Interviewer: The target is a YlbF family regulator from a Lachnospiraceae bacterium: MEQTLDRAVEVLIEQLLLTTEYTTYLKMKEKIEDDEECLNKIRRFRQLSDELQNLTDEQRIREAARIEAECDALCDDPRVLDFMQSEIDFVRLYQGIIGRIITEIDIED

The starting binder is a nanobody, numbered sequentially rather than by an antibody scheme: DVQLVESGGGLVQPGGSLRLSCAASGRTFVFRSFGWFRQAPGKEREFVVAINIYGGTKDAVSLEGRFTISRDNAKNTVYLQINSLRPEDTAVYYCASIIPLSGVLNTRPSDYTYWGQGTLVTVSS

This is the structural model for those sequences.
């Protein structure tokens, strides 16, 4: 029984690795893996997103527009945009699979 | 800067349905979470429903699943489908956006950075 479930997971992983979303993500990741300028911009984007989530209500009034403007400027770099979009597209795919599992097995809460 | 423009509001009968649209400008649509809020006269803005960058959603429990958010990344547009309309749904409906780090679904108006001008939905009794 455990072996049967393990095999089903292995097949799912094999199919995920064959998707266009995953292969596109790998290609974009490979394009930037030695590009320190691009990698620094991606790290900065993620840092700024984290800051936005941790702002107090008073700080948000004063700071959020400036922080989001910097995020927008980072995405003017097509290397950053292309990589992050490919990552999001792949995560969306497997999040959809998880959502189907939850819905069809009727796991409430 | 991001501009959000709502459309699709109008006068509808109780029990009817309506689809609102929120057109977003800029290159960061795919990296944004969106929320729909509404404000009835004399009341505070209230959370209706949100969608994250991965397509996950959260709705206000009190609305009993009558409100569905969706997004079309190719058209830079977010939608609100409103079903089984009731007179108490009469309000100005606002689209809002934020760039989150993760799949967090924000429910407070103060969490959102950019707001549209709103579109009025009137449900006649």
């Amino acid at each position: 029984m455990e072996q049967t479930l393990d095999r089903a997971v292995e097949v799912l992983i094999e199919q995920l690795l064959l998707t266009t979303e995953y292969t596109t993500y790998l290609k974009m990741k490979e394009k930037i893996e030695d590009d320190e300028e691009c990698l620094n911009k991606i790290r900065r984007f993620r840092q700024l997103s984290d800051e936005l989530q941790n702002l107090t209500d008073e700080q948000r009034i004063r700071e959020a527009a400036r922080i989001e403007a910097e995020c927008d400027a980072l995405c003017d770099d097509p290397r950053v945009l292309d990589f992050m979009q490919s990552e999001i597209d792949f995560v969306r795919l497997y999040q959809g699979i998880i959502g189907r599992i939850i819905t069809e097995i009727d796991i409430e809460d | 800067d991001v501009q959000l423009v709502e459309s699709g509001g109008g006068l509808v009968q109780p029990g009817g349905s309506l689809r609102l649209s929120c057109a977003a400008s800029g290159r960061t649509f795919v990296f944004r979470s969106f929320g729909w809020f509404r404000q009835a006269p004399g009341k505070e803005r209230e959370f209706v429903v949100a969608i994250n960058i991965y397509g996950g959603t959260k709705d206000a429990v009190s609305l009993e699943g009558r409100f569905t958010i969706s997004r079309d990344n190719a058209k830079n547009t977010v939608y609100l489908q409103i079903n089984s309309l009731r007179p108490e749904d009469t309000a100005v409906y606002y689209c809002a956006s934020i760039i989150p780090l993760s799949g967090v679904l924000n429910t407070r108006p103060s969490d959102y950075t950019y707001w549209g001008q709103g579109t009025l939905v009137t449900v006649s009794s």

How does it sit?

Designer: Against a helical surface, though every structure and binding outcome here is a computer prediction, not a measurement. In CDR1, F31 nestles among the target's F45, C75, L81, M84 and I88, while R27, T28 and R32 engage nearby acidic residues. CDR2 meets the target around R92, and CDR3 reaches from its F45 to E68. Each swap is compared with the reference, the best design so far.

Interviewer: Would G55D tighten or loosen the grip on the target?

Designer: Tighten it, the model predicts. This CDR2 glycine makes no lasting contact, whereas aspartate lies against the target's R92 and forms a salt bridge, which probably explains the gain. D55 joins the reference.

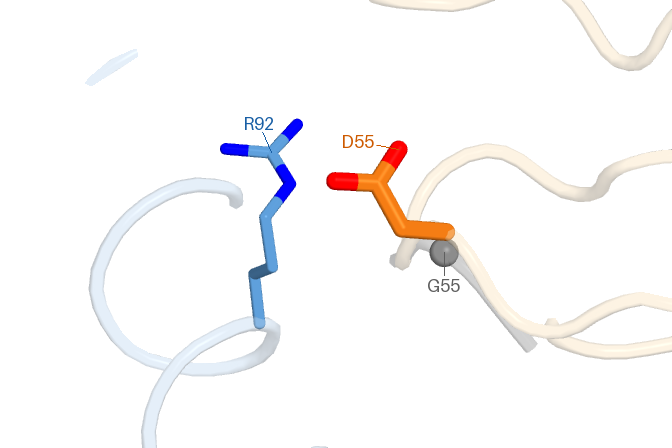
G55D beside target R92, with the old side chain gray, the new one orange and target residues blue. Dashes in these pictures mark polar contacts in a single prediction; a bond that most other predictions lack is treated as absent in the text.

Interviewer: What is the net effect of Y54G?

Designer: A large predicted loss. The CDR2 tyrosine covers the target's I88, V91, R92 and Q95, and with glycine the model cannot place the binder reliably. Removing the side chain may both strip contact and make the loop too flexible.

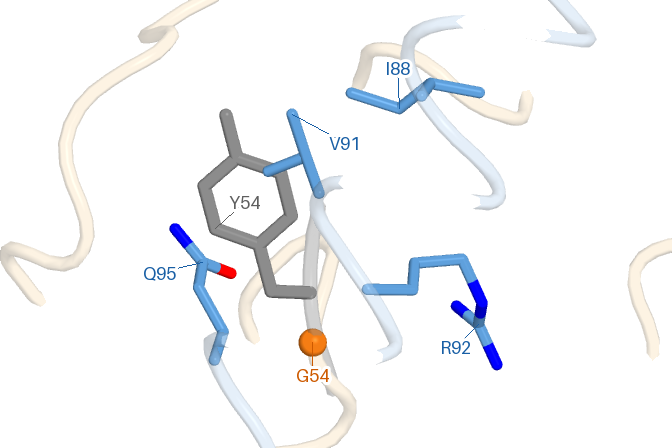
Y54G with target I88, V91, R92 and Q95.

Interviewer: How does R27P/L101F look for binding?

Designer: Unremarkable, with predicted binding about unchanged. Proline gives up the salt bridge to the target's D76 and rests on D72 and C75. In CDR3, phenylalanine touches the target's R46 and S49 but loses leucine's contacts with F45 and M84. The swaps could offset each other, and neither is kept.

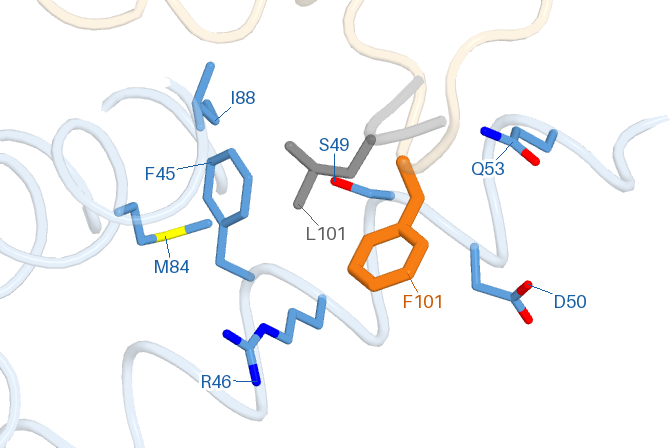
L101F with target F45, R46, S49, D50, Q53, M84 and I88.

Interviewer: F31W: keep or toss?

Designer: Toss; predicted binding worsens sharply, and no dependable binding arrangement emerges. Phenylalanine occupies a largely hydrophobic pocket between the target's F45 and I88, and tryptophan's double ring is probably too big for it.

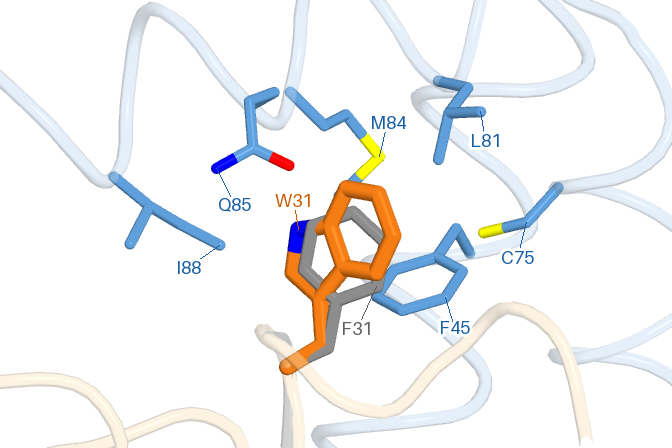
F31W with target F45, C75, L81, M84, Q85 and I88.

Interviewer: Does the I98V variant lose affinity?

Designer: No, it is predicted to gain affinity, and becomes the reference. This CDR3 isoleucine only grazes the target's R60 and E68, and the smaller valine grazes just E68. The binder's L101 also leaves the target's F45, so the contacts don't explain the gain.

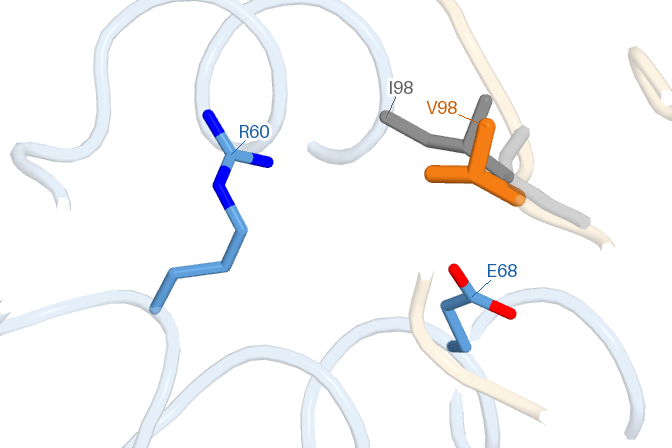
I98V with target R60 and E68.

Interviewer: Would V30K/V98H tighten or loosen the grip?

Designer: Tighten it, by prediction, so both carry forward. In CDR1, lysine retains valine's contact with the target's Q85 and adds a salt bridge to D89. Histidine, like valine, only brushes the target's E68. The new charge pair is a plausible cause, but neither swap is tested alone.

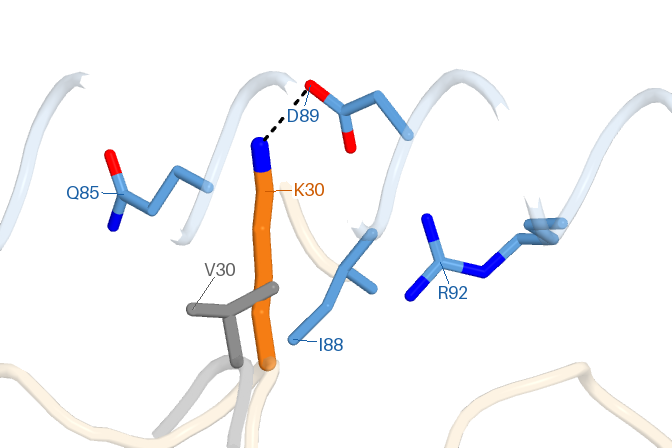
V30K with target Q85, I88, D89 and R92.

Interviewer: What is the net effect of R27N?

Designer: Essentially none is predicted, so the reference stands. Here arginine rests against the target's L81, and asparagine does the same. The positive charge seems dispensable.

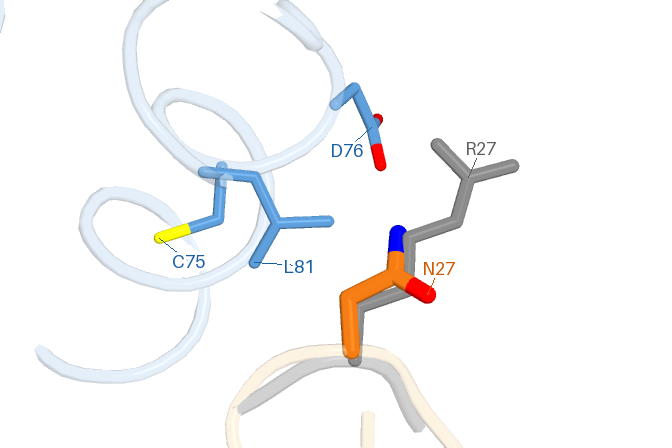
R27N with target C75, D76 and L81.

Interviewer: How does R32N look?

Designer: Very poor; predicted binding deteriorates greatly, with no trustworthy placement of the binder. Arginine forms salt bridges with the target's E68 and D72. Asparagine is short and neutral, and presumably cannot satisfy that acidic patch.

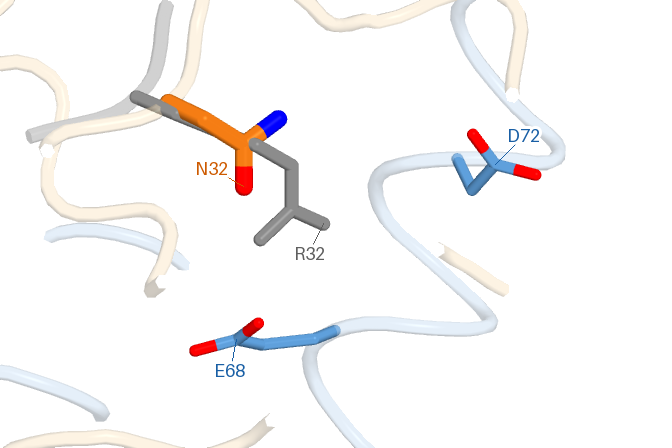
R32N with target E68 and D72.

Interviewer: T28V/L101I: keep or toss?

Designer: Toss; computed binding worsens. Threonine hydrogen-bonds to the target's D72 and packs against D72 and C75, while valine, similar in shape but lacking the hydroxyl, holds no stable contact. Isoleucine trades leucine's backbone hydrogen bond to target S49 for contact with Q53. The binder's K30 also loses its salt bridge. Either swap could be responsible.

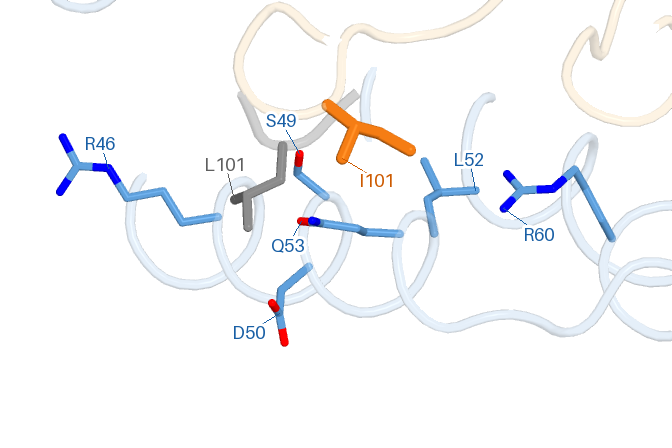
L101I with target R46, S49, D50, L52, Q53 and R60.

Interviewer: Does the T28S variant lose affinity?

Designer: Yes, the model has it losing affinity. Serine preserves the hydrogen bond to the target's D72 but not the packing against D72 and C75. That suggests threonine's methyl group matters.

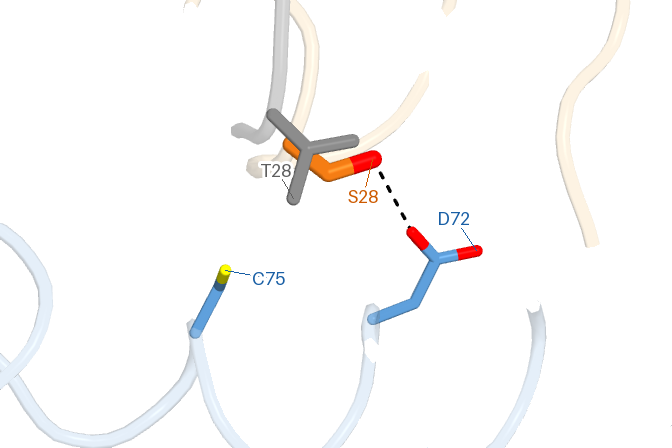
T28S with target D72 and C75.

Interviewer: Would T28A tighten or loosen the grip?

Designer: Loosen it, in the prediction. Alanine touches the target's C75 but cannot offer D72 a hydroxyl, and new contacts from the binder's R27 to target D72 and D76 don't make up for it. The site apparently wants threonine's hydroxyl and methyl together.

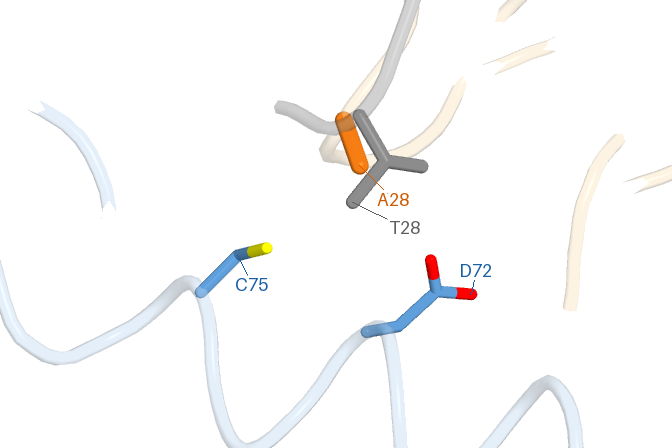
T28A with target D72 and C75.

Interviewer: What is the net effect of R27Y?

Designer: A net loss in predicted binding. Tyrosine lies against the target's D76 instead of L81. Along the same loop, K30 loses its salt bridge to target D89 and F31 its contact with target Q85, so the bulky ring may displace CDR1.

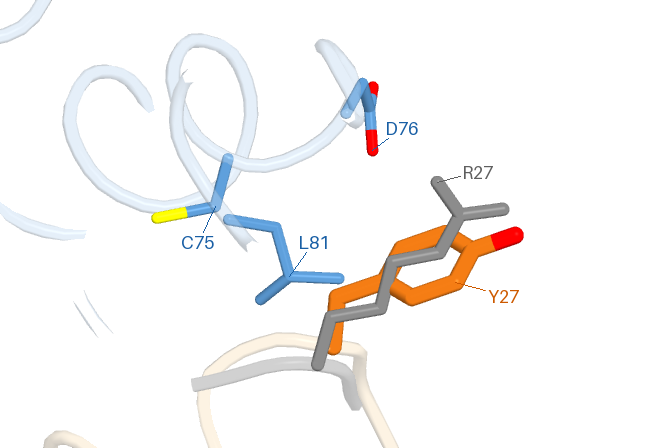
R27Y with target C75, D76 and L81.

Interviewer: How does P100T look?

Designer: Promising: predicted binding improves, and this becomes the reference. The CDR3 proline's backbone hydrogen-bonds to the target's S49, while threonine only skims S49 and Q53. The contacts don't account for the improvement, though replacing a rigid proline might let the loop settle better.

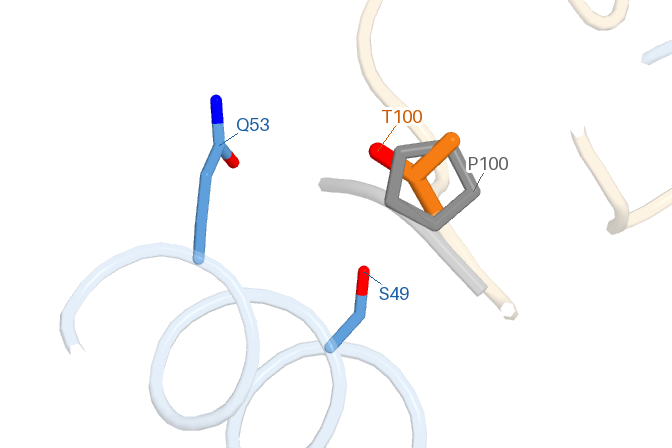
P100T with target S49 and Q53.

Interviewer: Y54I: keep or toss?

Designer: Either, since predicted binding is about the same; the reference retains tyrosine. Isoleucine lets go of the target's V91 but still meets R92 and Q95. An aromatic ring seems unnecessary here.

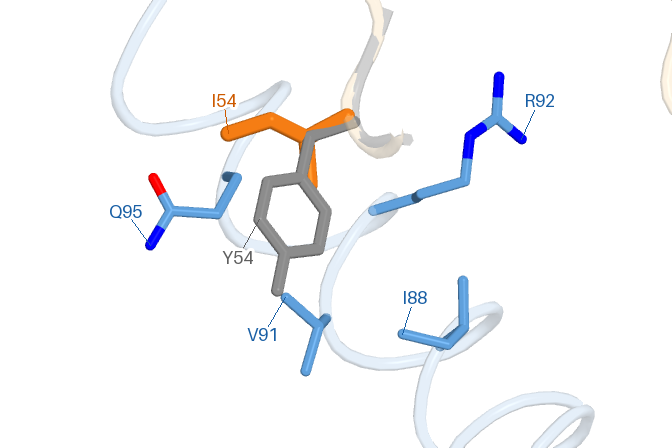
Y54I with target I88, V91, R92 and Q95.

Interviewer: Does the Y54N/T100S variant lose affinity?

Designer: No, predicted affinity is roughly preserved, and the reference stays. Of tyrosine's target contacts, asparagine holds only Q95. Serine, like threonine, lightly touches the target's S49 and Q53. Since even a small polar residue passes at 54 in this pairing, glycine's problem may be loop flexibility more than lost packing.

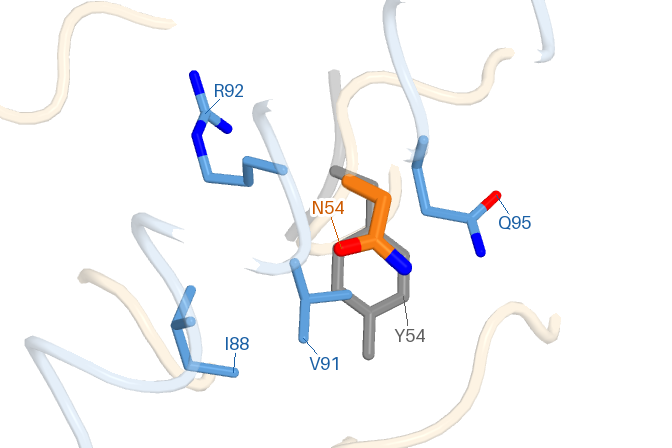
Y54N with target I88, V91, R92 and Q95.

Interviewer: Would I99K tighten or loosen the grip?

Designer: Loosen it greatly, the model says. This CDR3 isoleucine packs against the target's F45, L52, E68 and C71. Lysine gains a salt bridge to target D72 but loses F45 and L52. Putting a charge in a partly hydrophobic site probably costs more than the bridge repays.

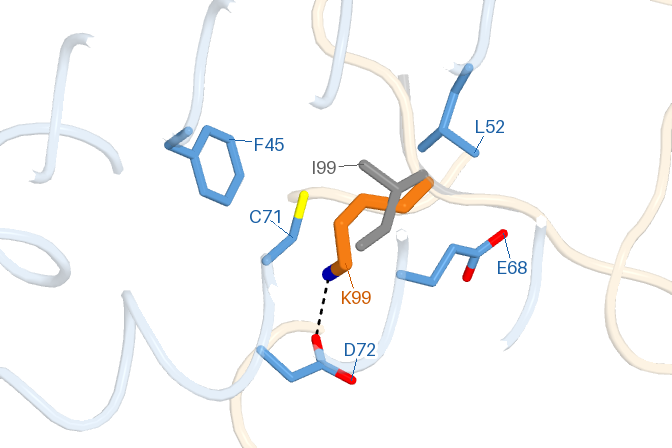
I99K with target F45, L52, E68, C71 and D72.

Interviewer: What is the net effect of I99K/L101H?

Designer: A large loss in computed binding. Lysine again bridges to the target's D72 and now touches F45, but still misses L52. Histidine loses leucine's contact with target M84 and the backbone hydrogen bond to S49. I99K alone already causes a large drop, so I can say only that histidine doesn't rescue it.

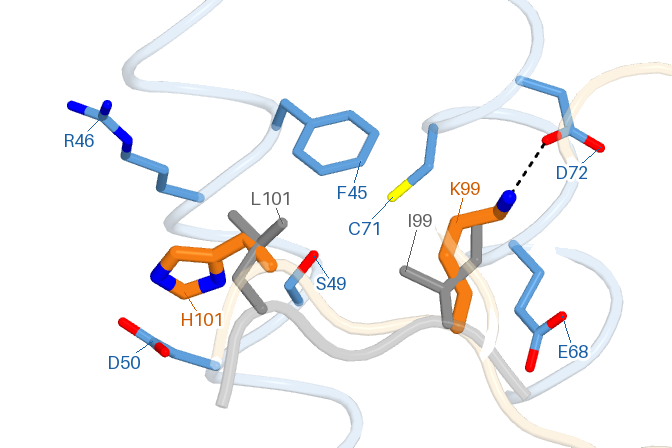
I99K/L101H with target F45, R46, S49, D50, E68, C71 and D72.

Interviewer: How does R27Y/F31L look?

Designer: Poor; predicted binding deteriorates. Tyrosine makes only glancing contacts, without the salt bridge to target D76 that arginine has in this reference. Leucine still reaches the target's F45 and I88 but leaves C75, L81, M84 and Q85. It probably underfills the pocket, although R27Y alone was unfavorable, so leucine's share is uncertain.

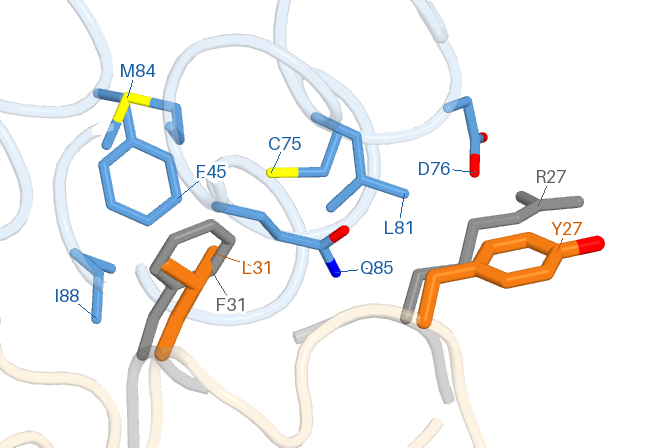
R27Y/F31L with target F45, C75, D76, L81, M84, Q85 and I88.

Interviewer: Which design is best overall?

Designer: The one carrying V30K/G55D/I98H/P100T, predicted to bind far better than the start, with a confidently modelled interface: DVQLVESGGGLVQPGGSLRLSCAASGRTFKFRSFGWFRQAPGKEREFVVAINIYDGTKDAVSLEGRFTISRDNAKNTVYLQINSLRPEDTAVYYCASHITLSGVLNTRPSDYTYWGQGTLVTVSS

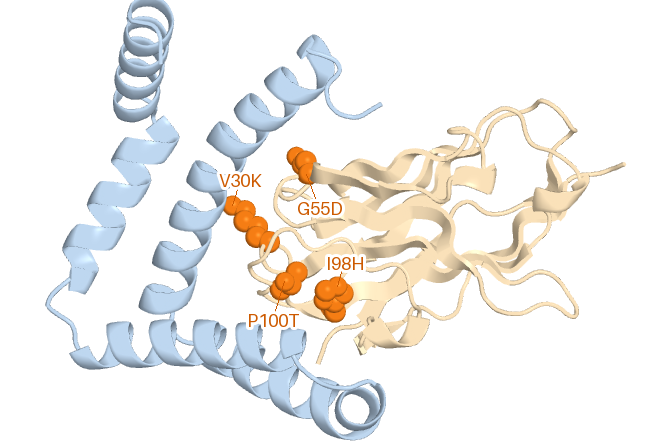
The final complex, with the target pale blue, the binder pale orange and side chains that differ from the start as orange spheres.

Interviewer: So what does this target want from a binder?

Designer: The predictions favor a closely fitted hydrophobic core: phenylalanine at binder position 31 in the pocket around target F45, M84 and I88, and isoleucine at 99 against target F45 and L52. Beside that, they favor arginine at 32 for the target's E68 and D72, and threonine at 28 for its D72 and C75.

At the edges, they favor complementary charges: aspartate at 55 for target R92 and, less certainly, lysine at 30 for target D89. Histidine at 98 and threonine at 100 belong to the best design but make little direct contact, and positions 27 and 54 accept some variety.

They argue against tryptophan at 31, asparagine at 32, smaller residues at 28, tyrosine at 27, glycine at 54, and lysine at 99, even though it brings a salt bridge.